# Mutating a minibinder against ribonuclease VapC

The target is ribonuclease VapC from an unclassified Candidatus Omnitrophota bacterium.

Target sequence: MPAKFLLDSTVLIDHLNGIAGATEWLSKLRPDEALISVITRAEVLVKASEKWEEVSALLDEYECLPIGPDEADMAAALRNRYPIKLPDAFQAALAKSQELVFVTRDTHDFKKIEDLKVQIPYRV

Starting binder: NKEREKLIRRIERLVEQFIRLLEEYVEAKGDPEKRKEIKIEIKEVQNKIIELVDQLIILAKIENQ

Co-folded model of the target and the binder:
């Protein structure tokens, strides 16, 4: 089954912090429906709370996508056109290249990007 | 825990290096030999990040038992 979502670190971190909306939204996903990037996986682990076993189990639920040269070229173009930070440009580029919906609470910088599908999963 | 903090800082530095390599790849447009070398470095650093993240998870499980 093809994946549908690329998850931003904010969604996973909210879940780990006990935000009910994040947990509920994640619980409705099919097993193979969502992916994370190498950057997101590293960020979530670095910001992990004292719940390391929970963090490990959570990260193992999602296939991890590499960020490659094609995404780098696209991210550079996005940064030249939109006022976004470089890490955000890589996430957007990955979502566009893999035809995924980028899921984040913090849509302000991403909504203006042409041909990027962005979803706000819950209100905080 | 100093062991965990050291590994975290190394992961952070590798992520910075990874992002820098991606930038260098973009800047090397028009130099296919340089891009070929940077592709190899991108793959190697990305694999190392994955490896260290896995090590940090293992370390955290041991410390919490």
């Amino acid at each position: 089954m093809p994946a549908k979502f690329l998850l931003d670190s904010t969604v996973l971190i909210d879940h780990l912090n006990g935000i009910a909306g994040a947990t509920e939204w994640l619980s409705k996903l099919r097993p193979d429906e969502a992916l994370i990037s190498v950057i997101t996986r590293a960020e979530v682990l670095v910001k992990a709370s004292e719940k390391w076993e929970e963090v490990s189990a959570l990260l193992d639920e999602y296939e991890c996508l590499p960020i490659g040269p094609d995404e780098a070229d696209m991210a550079a173009a996005l940064r030249n056109r939109y006022p976004i930070k470089l890490p955000d440009a890589f996430q957007a580029a990955l979502a566009k290249s893999q035809e995924l919906v980028f899921v984040t609470r913090d849509t302000h910088d991403f909504k203006k990007i042409e041909d990027l599908k962005v979803q706000i999963p819950y209100r905080v | 825990n100093k062991e965990r903090e050291k590994l975290i800082r190394r992961i952070e530095r590798l992520v910075e290096q990874f992002i820098r390599l991606l930038e260098e790849y973009v800047e090397a447009k028009g130099d296919p030999e340089k891009r070929k070398e940077i592709k190899i470095e991108i793959k190697e650093v990305q694999n190392k990040i994955i490896e260290l993240v896995d090590q940090l998870i293992i370390l955290a499980k041991i410390e919490n038992q």

All structures here were modeled, so every binding effect is a prediction rather than a measurement.

## Trial 1

Lys61Leu was evaluated for its effect on binding, and the predicted call was unfavorable. It replaced a charge on the binder's second helix with a hydrophobe. Neither version docked convincingly, so contacts offered no explanation, and the start remained the working design.

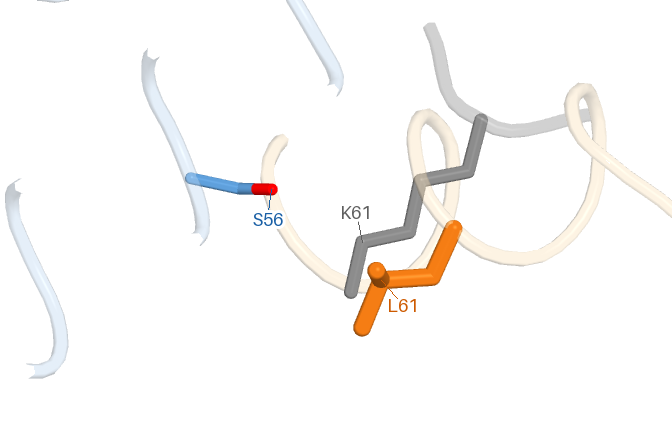
Lys61Leu near target Ser56, with the old side chain gray, the new one orange and target residues blue. Here and below, any dashes link polar atoms that lie close in one sampled model; only those that persist from model to model count as bonds in the text.

## Trial 2

Looking at Glu23Gln with Val26Ala, the predicted verdict was strongly favorable. The binder now had a credible pose: on its first helix, Gln23 rested against target Leu86, and Ala26 grazed target Ala72, Asp73 and Ala76. Removing a charge beside leucine may have helped, as may trimming the valine. The pair entered the working design together.

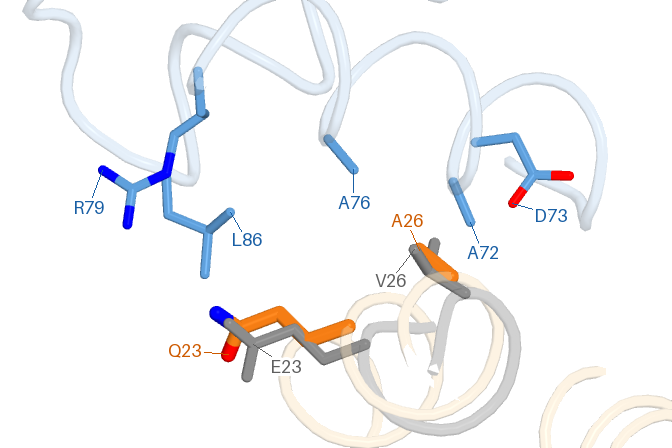
Glu23Gln and Val26Ala with target Ala72, Asp73, Ala76, Arg79 and Leu86.

## Trial 3

Predicted affinity for Glu12Ala with Ile42Thr was badly compromised. Binder Glu12 had only brushed target Val46, and Ile42, on the second helix, target Ile67. Such light contacts hardly explained why the pose dissolved. Both mutations were dropped.

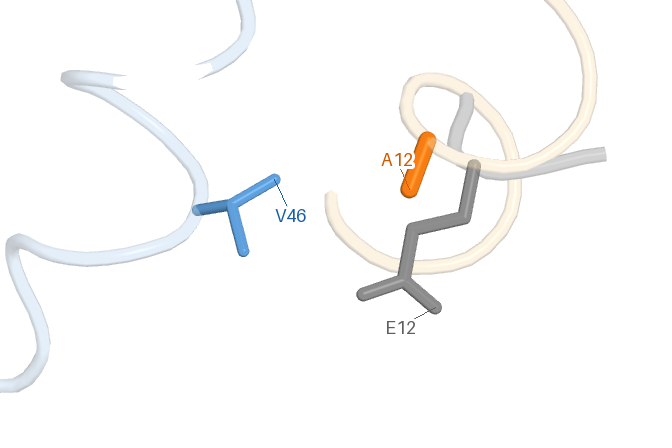
Glu12Ala beside target Val46.

## Trial 4

Phe18His, Asp54Asn and Ala60Ser were evaluated together, and the predicted call was very unfavorable. Binder Phe18 had lain against target Ile39 and Ile67, Asp54 had formed a salt bridge with target Arg41, and Ala60 had met target Trp52. Making two greasy contacts polar while neutralizing the bridge could explain the lost pose. None was kept.

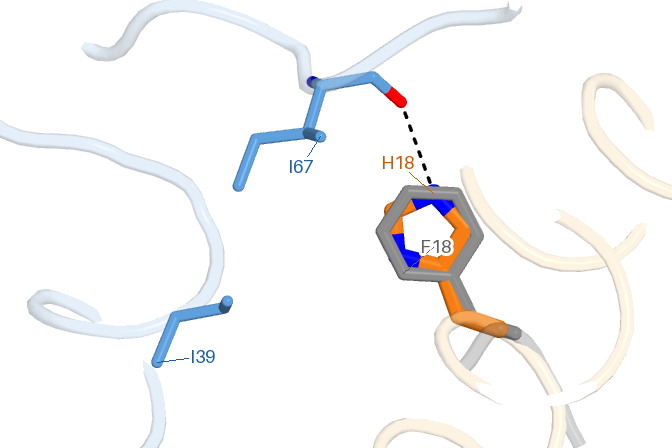
Phe18His with target Ile39 and Ile67.

## Trial 5

For Arg4Phe, Ile11Lys and Ile50Ala, the modeled verdict was strongly unfavorable, with no reliable pose, and all were discarded. Binder Arg4 had leaned on target Trp52, Ile11 had skimmed target Ala42 and Val46, and Ile50 had covered target Val38. A charge facing nonpolar surface or the reduced cover over Val38 were plausible causes.

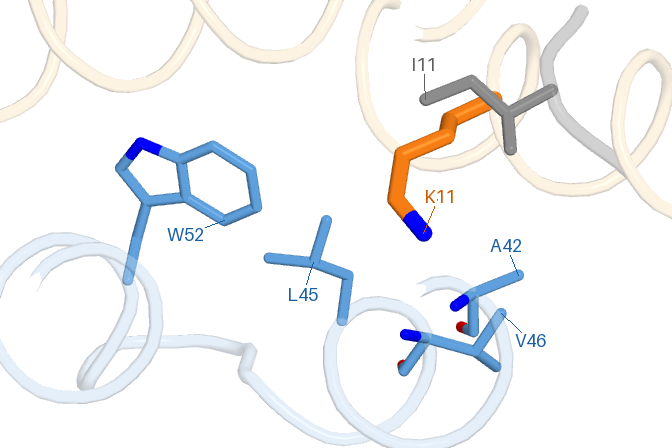
Ile11Lys with target Ala42, Leu45, Val46 and Trp52.

## Trial 6

Expected affinity for Arg4Met, Glu12Leu and Asp54Glu was severely compromised. Methionine lacked the charged group that binder Arg4 could offer target Trp52, leucine replaced a faint contact with target Val46, and glutamate lengthened the acid paired with target Arg41. Docking became uncertain, with no single culprit identifiable, and the set was rejected.

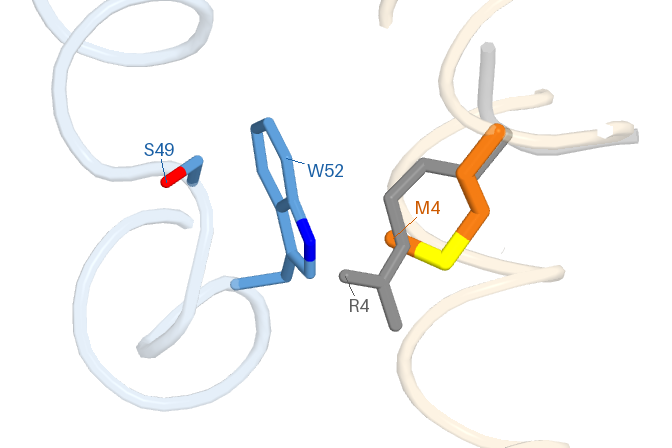
Arg4Met near target Ser49 and Trp52.

## Trial 7

Ile49Asn and Ile50Val were tested jointly, and the predicted call was heavily unfavorable. Both isoleucines, neighbors on the binder's second helix, had pressed against target Val38. Making one polar and shortening the other probably weakened that hydrophobic patch. No clear pose remained, and the isoleucines stayed.

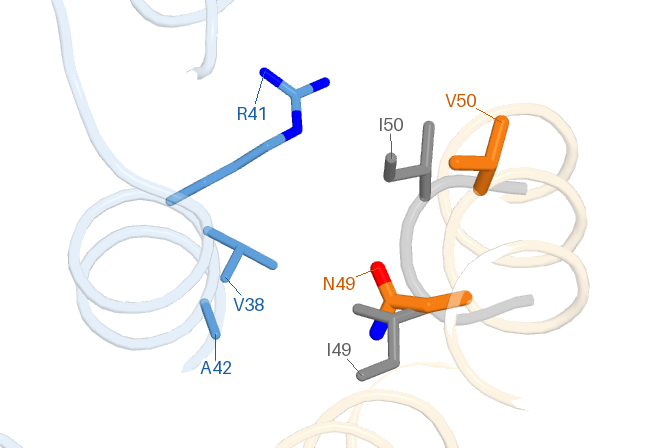
Ile49Asn and Ile50Val with target Val38, Arg41 and Ala42.

## Trial 8

Looking at Glu12Tyr with Val15Leu, the computed verdict was very unfavorable. The original first-helix residues had made glancing contact with target Val46 and Ala42, respectively. Larger side chains may have crowded that target helix, leaving the binder without a settled position. Neither was retained.

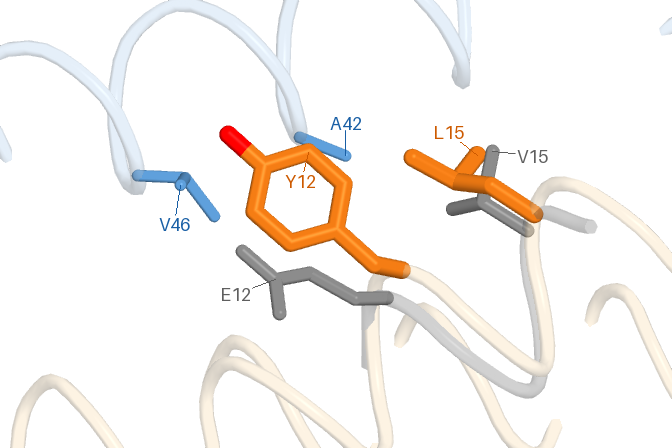
Glu12Tyr and Val15Leu facing target Ala42 and Val46.

## Trial 9

Predicted affinity for Gln46Trp, Ile57Trp and Lys61Asn was greatly compromised. On the binder's second helix, Gln46 had touched target Val38 and Pro66 and hydrogen-bonded to the Ile67 backbone. Binder Ile57 had met target Leu45 and Ser56, while Lys61 had reached Ser56 and paired with target Asp60. Two bulky rings and a missing charge could each have disrupted the pose. All were dropped.

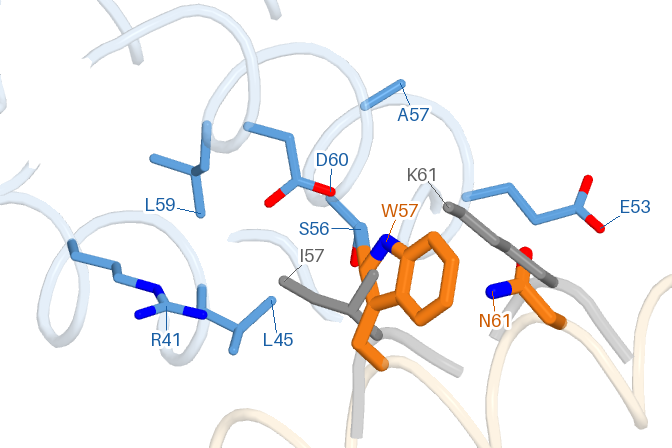
Ile57Trp and Lys61Asn near target Arg41, Leu45, Ser56 and Asp60.

## Trial 10

Phe18Tyr, Arg35Lys and Asn64His were assessed together, and the predicted call was sharply unfavorable. Tyrosine added a hydroxyl where binder Phe18 met target Ile39 and Ile67, possibly an awkward place for a polar group. Binder Arg35 had formed a salt bridge with target Asp73, and Asn64 had grazed target Trp52 and Glu53. These modest-looking mutations left no dependable pose and were rejected.

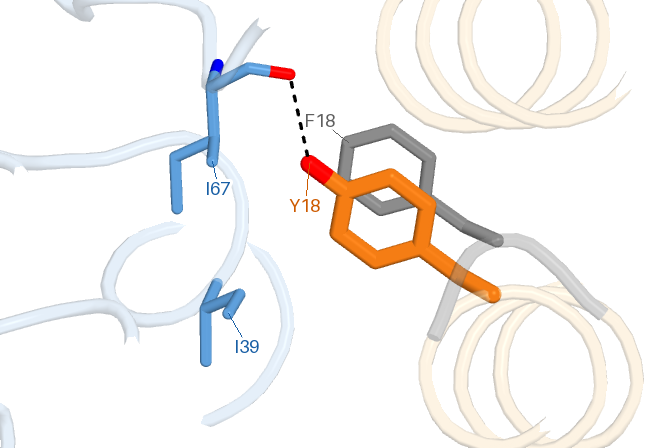
Phe18Tyr with target Ile39 and Ile67.

## Trial 11

For Tyr25Arg alone, the modeled verdict was strongly unfavorable. The binder's first-helix tyrosine had lain across target Pro69 and Asp73. Arginine might have paired with that aspartate, yet the pose fell apart, suggesting that the ring's flat packing mattered more. Tyr25 stayed.

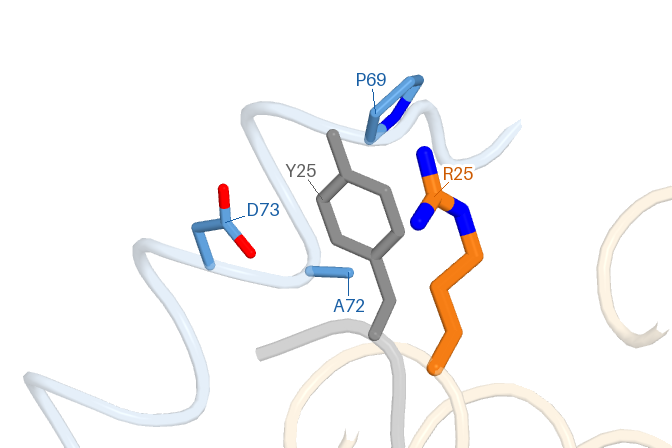
Tyr25Arg with target Pro69, Ala72 and Asp73.

## Trial 12

Expected affinity for Leu22Arg with Arg35Gln was badly compromised. Binder Leu22, on the first helix, had nestled among target Ile67, Ala72 and Phe90, where burying a charge would probably be costly. Glutamine also gave up the salt bridge to target Asp73. The variant had no convincing pose and was discarded.

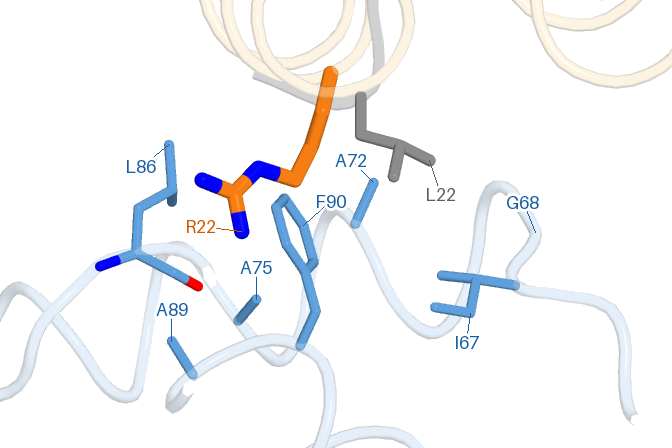
Leu22Arg, overlaid on the earlier pose, near target Ile67, Ala72, Leu86 and Phe90.

## Trial 13

Leu22Lys and Tyr25Glu were evaluated as a pair, and the predicted call was very unfavorable. Lysine again put a charge at the nonpolar site of target Ile67, Ala72 and Phe90. Glutamate removed the ring from target Pro69 and may have repelled Asp73. The pose was lost, and neither was kept.

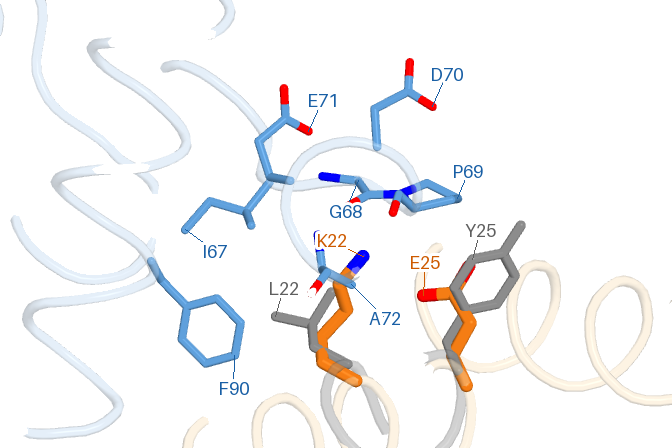
Leu22Lys and Tyr25Glu, overlaid on the earlier pose, near target Ile67, Pro69, Ala72 and Phe90.

## Trial 14

Looking at Val53Thr, the predicted verdict was favorable. This second-helix valine had contacted target Arg41, Ala42 and Leu45. Threonine, similar in shape, kept the Ala42 and Leu45 packing and added a hydrogen bond to Arg41, the likely source of the gain. Binder Asn64 also settled against target Glu53. Thr53 joined the working design.

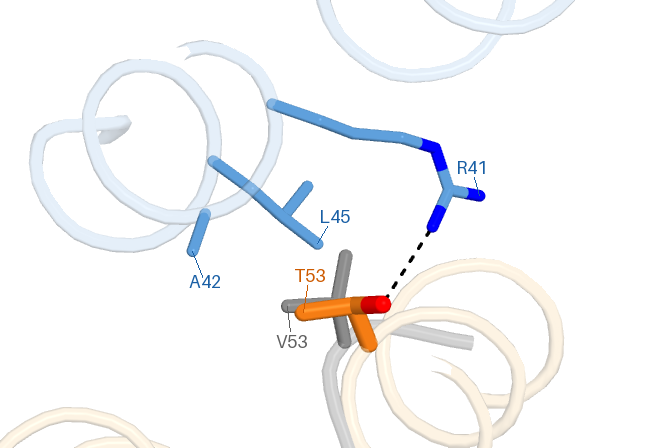
Val53Thr with target Arg41, Ala42 and Leu45.

## Trial 15

Predicted affinity for Glu12Lys with Gln46Asn was essentially unaltered. Binder Lys12 still rested on target Val46. The shorter Asn46 kept target Pro66 and the hydrogen bond to the Ile67 backbone, but shed packing against Val38 and Ile67.

Elsewhere, binder Tyr25 gained target Ala72, and Ile42 gained target Gly68 and Pro69. Binder Ile8, Lys61 and Asn64 lost their links to target Trp52, Asp60 and Glu53, respectively. The changes apparently canceled, and the pair was set aside.

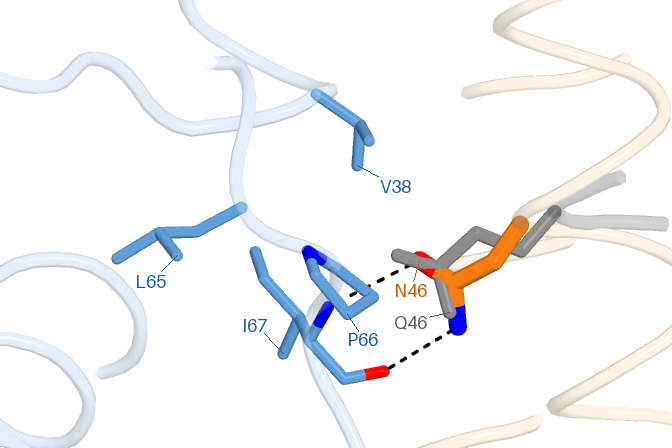
Gln46Asn with target Val38, Leu65, Pro66 and Ile67.

## Trial 16

Ile19Met and Gln46Leu were tested together, and the predicted call was heavily unfavorable. Binder Ile19 had sat against target Leu86 and Phe90, where flexible methionine may have fitted less well. Leucine at binder position 46 could not make the side-chain hydrogen bond to target Ile67 that both amides had made. With no trustworthy pose, both were dropped.

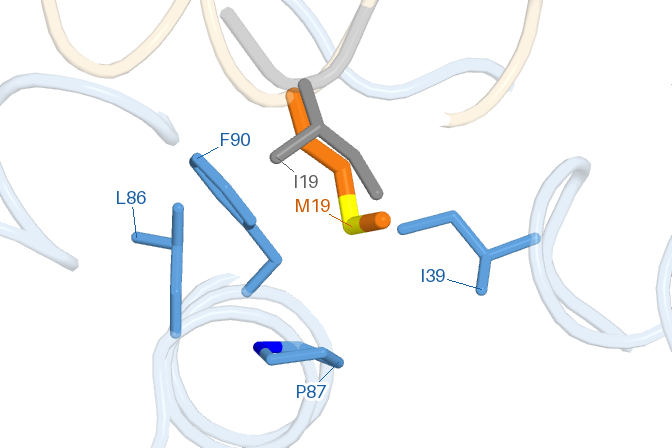
Ile19Met with target Ile39, Leu86, Pro87 and Phe90.

## Trial 17

For Glu12Lys, Gln46Asn and Ile58Glu, the computed verdict was favorable. Lys12 and Asn46 made the same contacts as in trial 15, and Tyr25 and Ile42 repeated their gains. This time binder Ile8 and Asn64 held their contacts, though Leu56 left target Leu45.

Ile58Glu, on the second helix, was the only difference from trial 15, yet neither residue there touched the target consistently. Its benefit was presumably indirect, perhaps from making an exposed position polar. All three entered the working design.

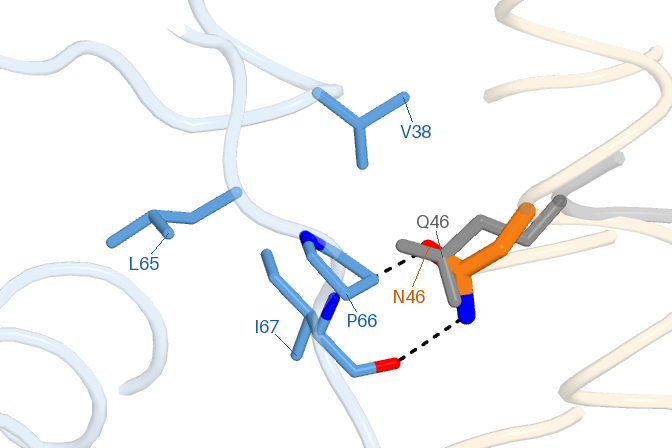
Gln46Asn beside target Val38, Leu65, Pro66 and Ile67.

## Trial 18

Expected affinity for Ile49Val was about unaltered. The smaller hydrophobe still contacted target Val38, and binder Leu56 regained target Leu45. Position 49 therefore seemed to tolerate some trimming, but without a clear gain the working design kept isoleucine.

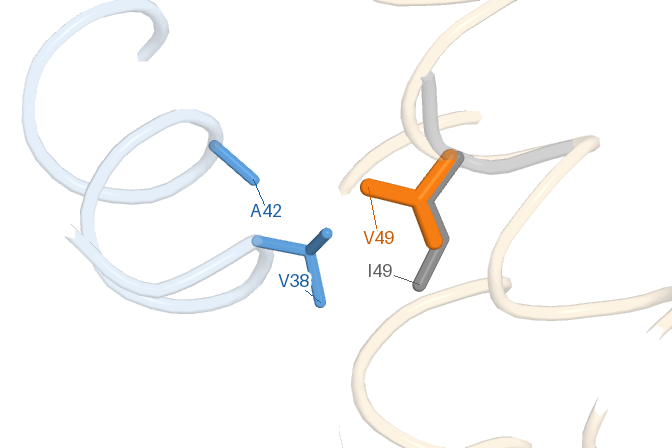
Ile49Val with target Val38 and Ala42.

## What the predictions favor

The best design came from trial 17 and carried Glu12Lys, Glu23Gln, Val26Ala, Gln46Asn, Val53Thr and Ile58Glu. It had a confidently modeled interface and was predicted to bind far better than the start.

Final binder: NKEREKLIRRIKRLVEQFIRLLQEYAEAKGDPEKRKEIKIEIKEVNNKIIELTDQLIELAKIENQ

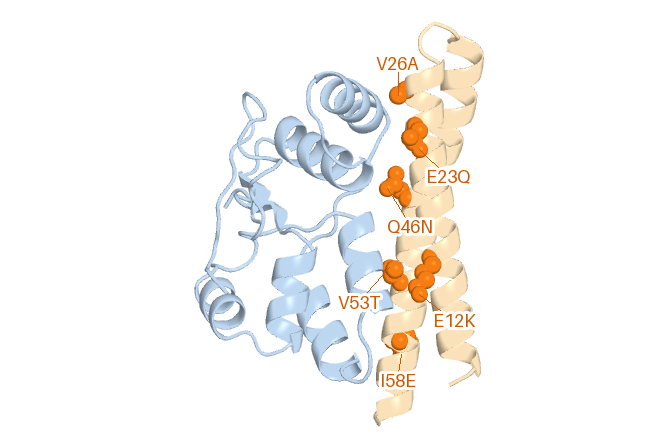
The final complex, with the target pale blue, the binder pale orange and mutated side chains as orange spheres.

On the binder's first helix, the predictions favored hydrophobic Phe18, Ile19 and Leu22 over target Ile39, Ile67, Leu86 and Phe90, with neutral Gln23 and small Ala26 alongside. Aromatic Tyr25 against target Pro69 had the most direct support. Near the helix's start, binder Arg4, Ile8, Ile11 and Lys12 covered target Val46 and Trp52.

On the second helix, they favored branched hydrophobes at 49, 50 and 57 for target Val38 and Leu45. The preferred polar partners were an amide at 46 for the target Ile67 backbone, Thr53 and Asp54 for target Arg41, and Arg35 for target Asp73. Glutamate was preferred at 58, away from the target.

The models argued against charges at binder positions 22 and 25, polar groups at 18 and 49, tryptophans at 46 and 57, and disturbing the salt bridges from 35 and 54. Except for Tyr25Arg, those warnings came from combined mutations, so they apply less certainly to any one position.